Reading the interface of a minibinder for RNA pyrophosphohydrolase

The target is a bacterial RNA pyrophosphohydrolase, an enzyme that removes phosphates from the 5′ end of RNA.

Target sequence: MIDKSGYRANVAIVLLNKQNRVFWGQRRNRTSWQFPQGGVDTGETPLQAMYRELHEEIGLRPQDVEVIASTRDWYKYDIPDSLVRTKEPICIGQKQKWFLLKLKSPESYIDLDANDSPEFDNWRWVSYWYPINHVVYFKQEVYRKALTYFKEYIA

Starting binder, a helical protein of 88 residues: SREEARRRILGEVRDLLIRRHAAARDIDPARKAAILEELLFLSALAYDFALDPDLAYGGYESEEEMNEEIRSQLLRLAEDLASEGFGN

Folding the sequences together gives this model.
Amino acid sequence: MIDKSGYRANVAIVLLNKQNRVFWGQRRNRTSWQFPQGGVDTGETPLQAMYRELHEEIGLRPQDVEVIASTRDWYKYDIPDSLVRTKEPICIGQKQKWFLLKLKSPESYIDLDANDSPEFDNWRWVSYWYPINHVVYFKQEVYRKALTYFKEYIA
Amino acid sequence: SREEARRRILGEVRDLLIRRHAAARDIDPARKAAILEELLFLSALAYDFALDPDLAYGGYESEEEMNEEIRSQLLRLAEDLASEGFGN
């Protein structure tokens, strides 16, 4: 859903392993890497959307993870003007609720082929701060804000 | 054809960025090459973003119409990135 201000509601997941490294997924082409994320459907809470995306994108179920923290406010990012489509619905950016999760199950439970339309075709653990400079440039600030906020819950 | 569209669009972006690289003045050649490589990388990331299902462009009458809008968006972005990176 796109709100009256032009922002689409979205959830994002920071998934930690036992060494506090973060899940980093390569989208179905080799160039683009990101955290698991997805839109909040009509009638869903952000928490419900988070669990649905967790399963759809990386095959994990609620019992496979512990929710350590989540953001209270929406973290917004704007799409570059050149990438804003000219046809309705007009989306000028995303507003995101972020979730910090800890993996409880063996990492072999991660399954990128859990549905018919996989988002990722590769993944790896990376250092906690690595994603900030390796995600597409217009998401870097919301990544920095979320990871900085979550750091207090880890150390 | 998704692969074909990607190759075509990013190929046009590459050609644009190469022209802007060649036109750039007063930049150390090694730095100029590094800027080109970075902008090519950022353009590929932006293409992947344009296909994000959460930003999926409903309302297109065909895949061709969607690809032409993405092409236009990426070329415009590449011009903006080149202006920032090369100063031209």
């Amino acid at each position: 859903m796109i709100d009256k201000s032009g922002y689409r509601a979205n959830v994002a997941i920071v998934l930690l392993n036992k060494q506090n490294r973060v899940f980093w997924g390569q989208r179905r082409n080799r160039t683009s890497w990101q955290f698991p994320q997805g839109g909040v459907d009509t009638g869903e809470t952000p928490l419900q959307a988070m669990y649905r995306e967790l399963h759809e994108e990386i095959g994990l179920r609620p019992q496979d993870v512990e929710v350590i923290a989540s953001t209270r406010d929406w973290y917004k990012y704007d799409i570059p003007d050149s990438l804003v489509r000219t046809k309705e619905p007009i989306c000028i950016g995303q507003k995101q609720k972020w979730f910090l999760l800890k993996l409880k199950s063996p990492e072999s439970y991660i399954d990128l082929d859990a549905n018919d339309s996989p988002e990722f075709d590769n993944w790896r653990w990376v250092s906690y701060w690595y994603p900030i400079n390796h995600v597409v440039y217009f998401k870097q600030e919301v990544y920095r804000k979320a990871l900085t906020y979550f750091k207090e819950y880890i150390a | 054809s998704r692969e074909e569209a990607r190759r075509r669009i990013l190929g046009e972006v590459r050609d644009l960025l190469i022209r802007r690289h060649a036109a750039a003045r007063d930049i150390d050649p090694a730095r100029k090459a590094a800027i080109l490589e970075e902008l090519l990388f950022l353009s590929a990331l932006a293409y992947d973003f344009a296909l994000d299902p959460d930003l999926a462009y409903g309302g297109y009458e065909s895949e061709e119409e969607m690809n032409e809008e993405i092409r236009s968006q990426l070329l415009r972005l590449a011009e903006d990135l080149a202006s920032e990176g090369f100063g031209n």

The site spans helices, strands and loops of the target, chiefly the stretches from Arg27 to Ser32, Tyr77 to Cys91 and Asn133 to Gln140. All structures and binding effects described here are computed rather than measured in a laboratory. Each variant is made from the best binder so far, called the reference, and compared with it.

What happens with Ala44Glu/Asp54Ala, which moves a negative charge along the binder's second helix? The starting design has no reliable placement on the target, so neither old residue has known partners. The pair is disfavored by the calculation. The variant cannot be placed reliably either, leaving no contacts to explain the result and no way to separate the two changes.

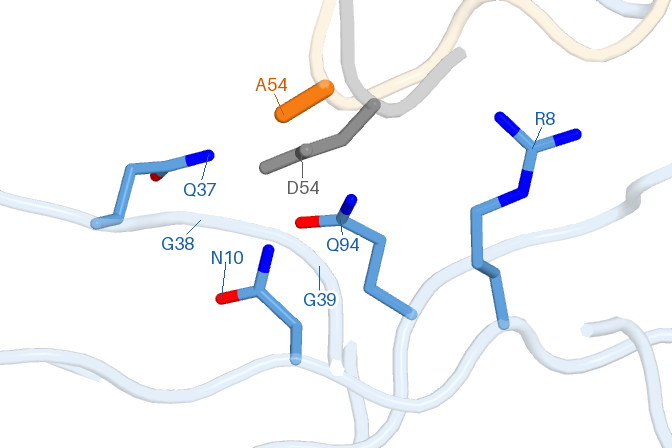
Asp54Ala is shown with the old side chain in gray, the new one in orange, and target residues including Arg8, Asn10 and Gln37 in blue. Throughout, dashed lines are the polar contacts of just the one model drawn; only those that persist from model to model count as bonds in the text.

How does Asp48His fare, in the same helix and again without known contacts? The calculation disfavors it, and the start remains the reference. An acid gives way to a larger, mostly neutral ring, but the placement is still too uncertain to say why that matters.

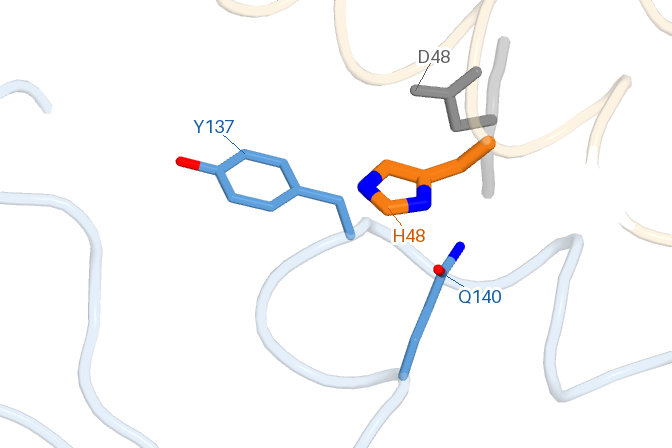
Asp48His is shown with the two designs superimposed, near target Tyr137 and Gln140.

What about Leu77Glu, which puts a charge in place of a third-helix leucine whose partners are likewise unknown? This variant is also disfavored. Glutamate may be a poor match for nonpolar surroundings, though there is no dependable structure to confirm it.

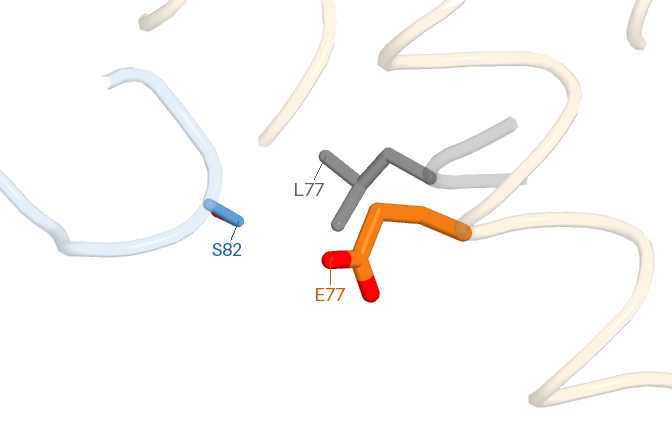
Leu77Glu is shown with the two designs superimposed, near target Ser82.

What does Leu42Gln do, replacing a second-helix leucine of unknown contacts with a neutral amide? It is strongly favored by the calculation and becomes the reference. The binder now takes a well-defined position, with Gln42 lying against target Val136 and Tyr137 and hydrogen bonding to the backbone of Tyr137. The likely lesson is that exposed backbone needs a polar partner even among hydrophobic side chains, a role that glutamine can fill and leucine cannot.

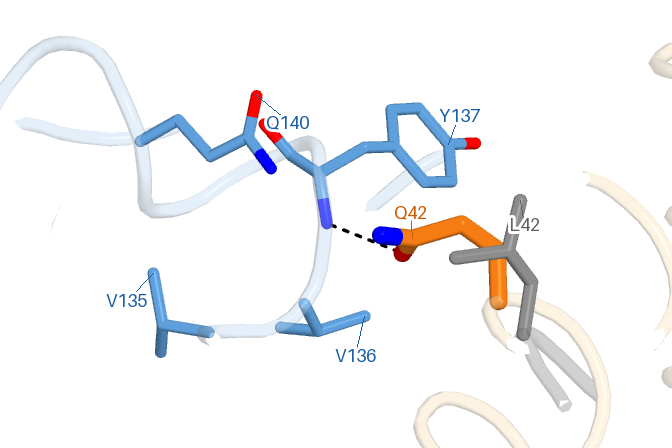
Leu42Gln is shown with target Val135, Val136, Tyr137 and Gln140.

Binder Ala56, late in the second helix, only grazes target Arg85, so what comes of enlarging it with Ala56Phe? The calculation has no clear preference, and the reference stays. The ring rests against Arg85, but binder Tyr60 loses its hydrogen bond to that arginine, and the two effects may cancel.

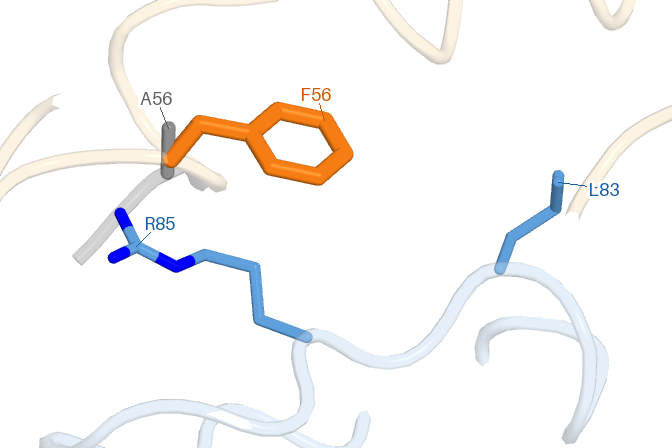
Ala56Phe is shown with target Leu83 and Arg85.

What follows from Leu45Val, where the second-helix leucine nestles against target Ser32, Val135 and Val136? The change is strongly disfavored. Valine no longer reaches Val135, while binder Gln42 loses contact with target Val136 and binder Leu51 with target Arg30. A new hydrogen bond from binder Glu69 to the backbone of target Thr86 does not compensate. Leucine's extra reach probably helps seat the whole helix, and valine is also a poorer helix former.

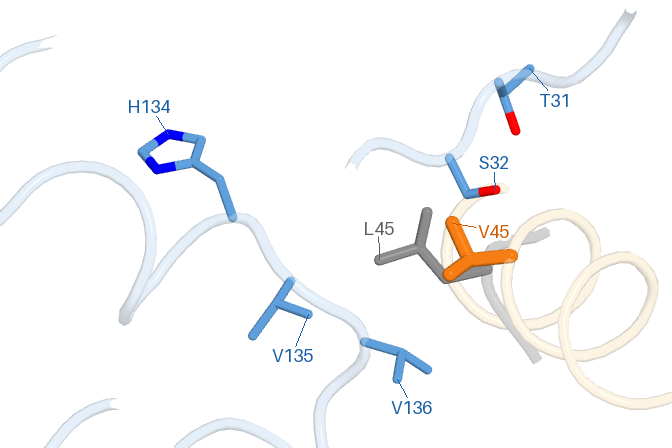
Leu45Val is shown with target Thr31, Ser32, His134, Val135 and Val136.

And Leu77Ala, which trims a third-helix leucine now resting on target Pro80 and Leu83? The calculation rates it about level with the reference, and it is not kept. Alanine still touches Leu83, and its backbone hydrogen bonds to target Ser82. Binder Gln42 and Glu69 gain bonds to the target backbone at Val135 and Thr86, respectively, which may offset the lost Pro80 contact.

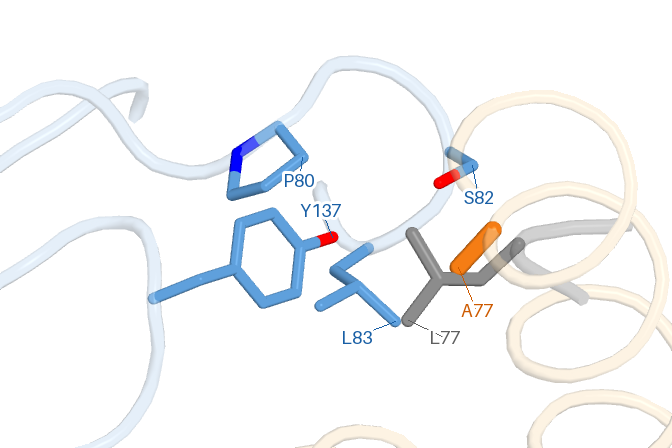
Leu77Ala is shown with target Pro80, Ser82, Leu83 and Tyr137.

How does Asp54Ala fare alone, given that the backbone of this second-helix aspartate hydrogen bonds to target Arg8? It is favored and carried forward. Ala54 merely brushes target Arg85, but binder Asp52 gains a salt bridge to target Arg30, binder Phe41 meets target His134, and binder Gln42 bonds to the backbone of target Val135. The Arg8 bond disappears, as do the links from binder Asp48 to target Arg27 and from binder Tyr60 to Arg85. The benefit seems to come from a resettling of the interface. The earlier pair containing this change also had Glu44 and lacked Gln42, so either difference could explain the contrast.

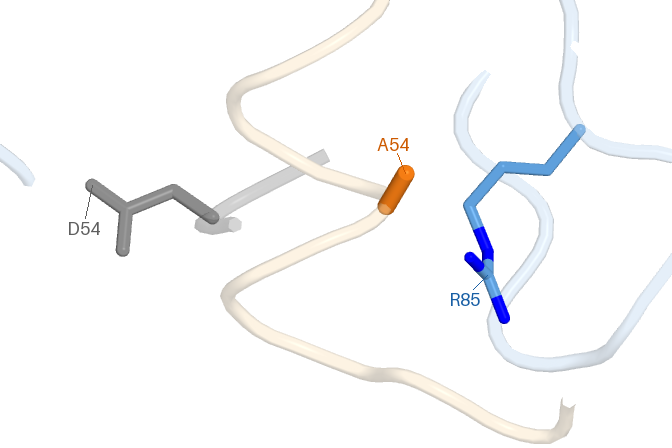
Asp54Ala is shown with the two designs superimposed, near target Arg85.

Glu69, in the binder's third helix, touches and hydrogen bonds to target Thr86, so what if Glu69Asp shortens it while keeping the charge? The calculation disfavors this variant. Asp69 forms a salt bridge with target Arg85 instead, and binder Tyr60 bonds to Arg85 again, while binder Pro53 and Gly58 lose their hold on it. The shorter acid apparently gives up Thr86 and disturbs the arrangement around the arginine, at a cost that a new salt bridge does not repay.

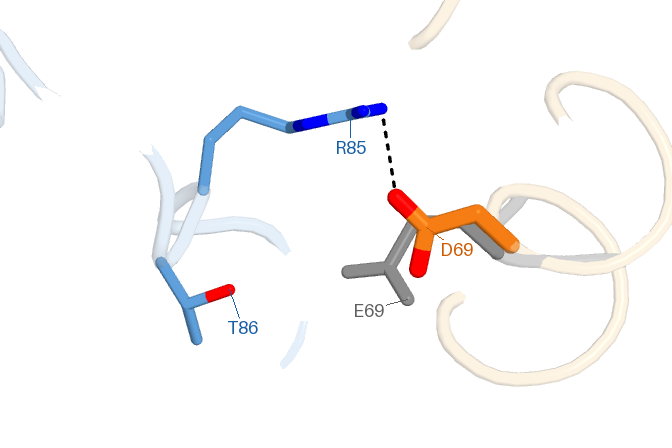
Glu69Asp is shown with target Arg85 and Thr86.

What is the effect of Gln73Ile, one turn along, where the glutamine lies against target Ser82 and Leu83 and hydrogen bonds to the Leu83 backbone? It is strongly disfavored. Isoleucine keeps only the nonpolar contact with Leu83, and binder Tyr57 comes away from target Arg85. As at binder position 42, the target backbone probably needs a polar partner.

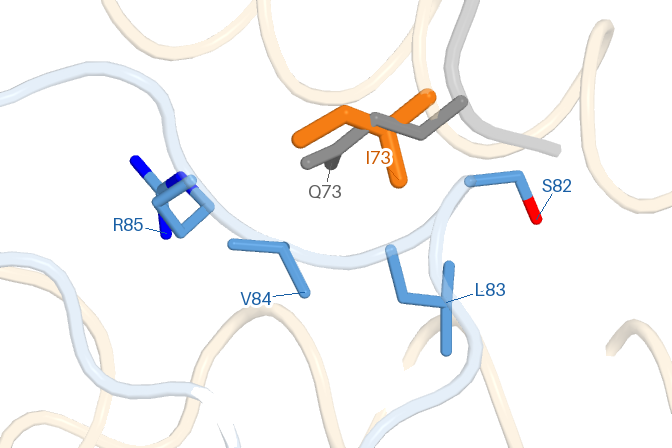
Gln73Ile is shown with target Ser82, Leu83, Val84 and Arg85.

How does Glu65Asp turn out, shortening a third-helix acid that forms a salt bridge with target Lys87? It is neither favored nor disfavored, so Glu65 stays. The aspartate has no lasting contact with the target, which suggests that this bridge contributes little, as is common for charge pairs exposed to water.

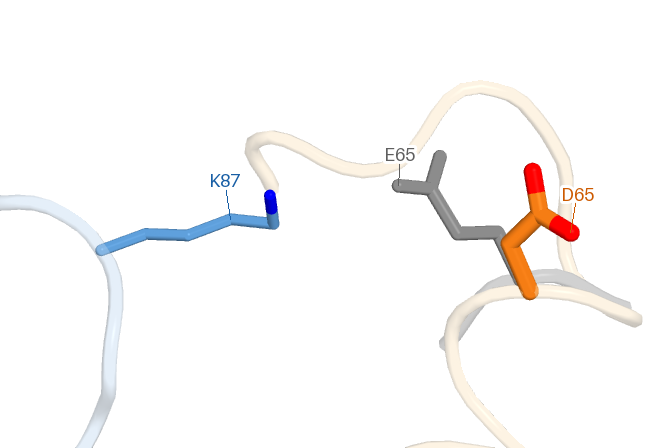
Glu65Asp is shown with target Lys87.

Binder Gln42 now touches target Val136 and Tyr137 and bonds to the backbone of Val135 and Tyr137, so what does an aromatic ring do there in Gln42Phe? The calculation disfavors it by a wide margin, and the binder can no longer be placed with confidence. Phenylalanine, like the original leucine, lacks the amide, which supports the inference that hydrogen bonding here anchors the binder.

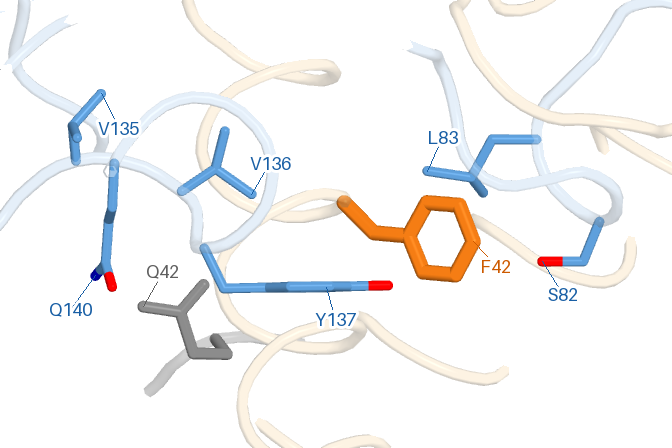
Gln42Phe is shown with the two designs superimposed, near target residues including Val135, Val136 and Tyr137.

What about Asp52Leu, exchanging a second-helix acid paired with target Arg27 and Arg30 for a hydrocarbon of similar shape? This too is strongly disfavored, and the binder's placement becomes uncertain. Leucine cannot balance the arginines' positive charge, so these salt bridges appear to matter much more than the one to target Lys87.

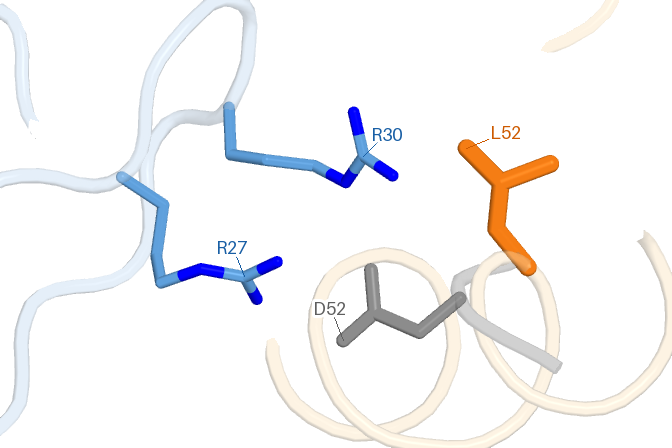
Asp52Leu is shown with the two designs superimposed, near target Arg27 and Arg30.

What does a hydroxyl bring in Ala46Ser, where the second-helix alanine lightly touches target Leu83 and Val136? The calculation is essentially indifferent, and alanine is retained. Serine also comes near target Tyr137 and Phe138, but all its contacts are faint, presumably too faint to matter.

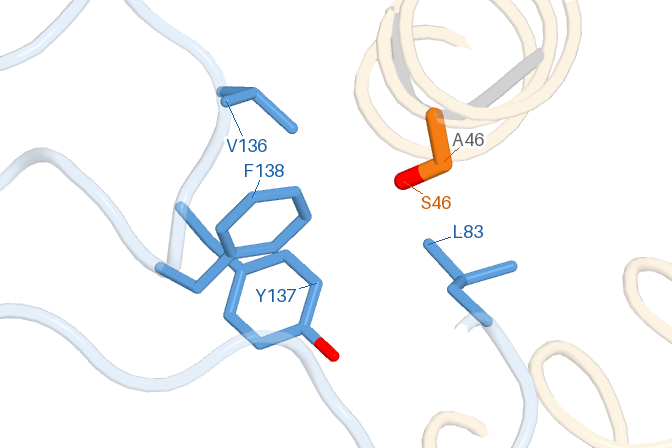
Ala46Ser is shown with target Leu83, Val136, Tyr137 and Phe138.

How does the third helix take Leu77Val/Leu81His, when both leucines touch target Tyr137 and Leu77 also meets target Pro80 and Leu83? The pair is disfavored. His81 stays against Tyr137, Val77 keeps only Leu83, and binder Gln73 loses its bond to the Leu83 backbone. That lost bond may be part of the cost. Alanine is tolerated at position 77 in an earlier reference, so smaller size alone is a doubtful explanation, and neither change can be singled out.

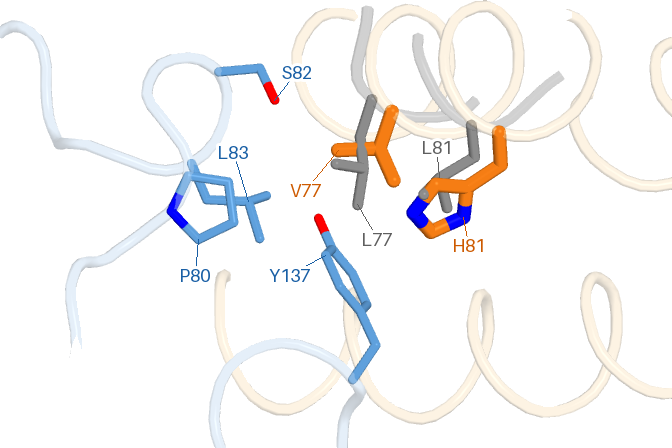
Leu77Val/Leu81His is shown with target Pro80, Ser82, Leu83 and Tyr137.

What comes of Pro53Gln/Ala56Phe in the second helix, where the proline leans on target Arg85 and bonds to it through its backbone, while the alanine has no steady partner? The pair is favored by the calculation and becomes the reference. Gln53 only skims target Ile79 and Arg85, but Phe56 settles against target Arg8, binder Tyr57 reaches target Ile2, and binder Tyr60 regains its bond to Arg85. Removing proline may let the helix present the ring differently. Still, Ala56Phe alone is neutral in an earlier reference and Pro53Gln is never tried alone, so the credit belongs to the pair.

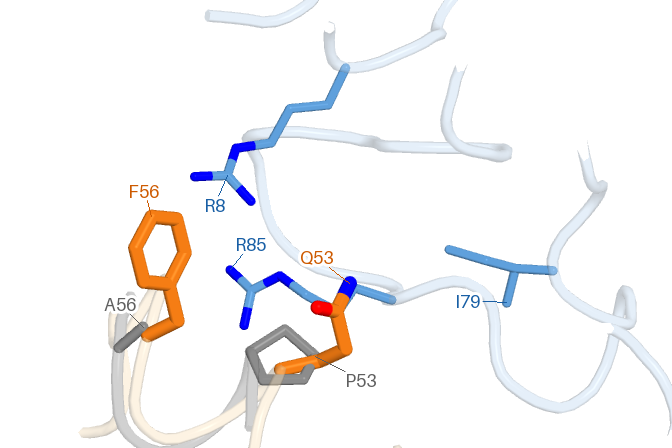
Pro53Gln/Ala56Phe is shown with target Arg8, Ile79 and Arg85.

The best design of the series carries Leu42Gln/Pro53Gln/Asp54Ala/Ala56Phe. It is strongly favored over the start and has a confidently predicted interface.

Its sequence is: SREEARRRILGEVRDLLIRRHAAARDIDPARKAAILEELLFQSALAYDFALDQALFYGGYESEEEMNEEIRSQLLRLAEDLASEGFGN

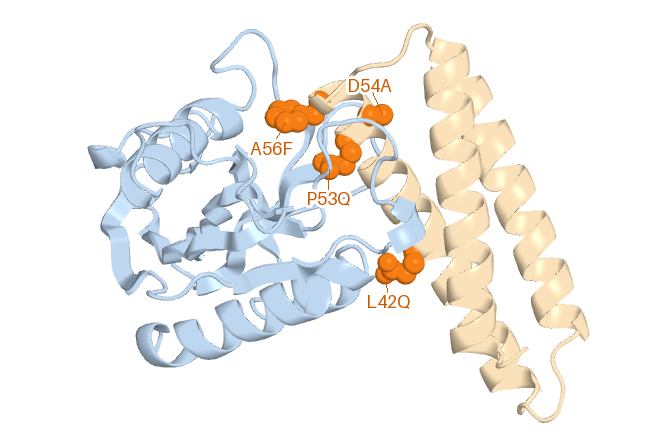
The whole final complex is shown with the target in pale blue, the binder in pale orange, and the side chains that differ from the start as orange spheres.

Against this target, the predictions favor a binder whose second and third helices match polar groups to the target's backbone and charges. The clearest preferences are for glutamine at binder position 42, facing the target backbone around Tyr137, glutamine at 73, facing the backbone of target Leu83, and aspartate at 52, paired with target Arg27 and Arg30. Reach also appears to count, with leucine preferred to valine at 45 and glutamate to aspartate at 69. Toward the end of the second helix, the predictions favor alanine at 54 and the combination of glutamine at 53 with phenylalanine at 56.

Binder positions 46 and 65 accept conservative changes, and 77 tolerates alanine. The calculation disfavors glutamate at 77 and histidine at 48, both tried only in the starting design, as well as valine at 77 combined with histidine at 81. For predicted binding, the changes most worth avoiding are shortening Leu45 and putting hydrophobic side chains in place of the polar ones at 42, 52 and 73.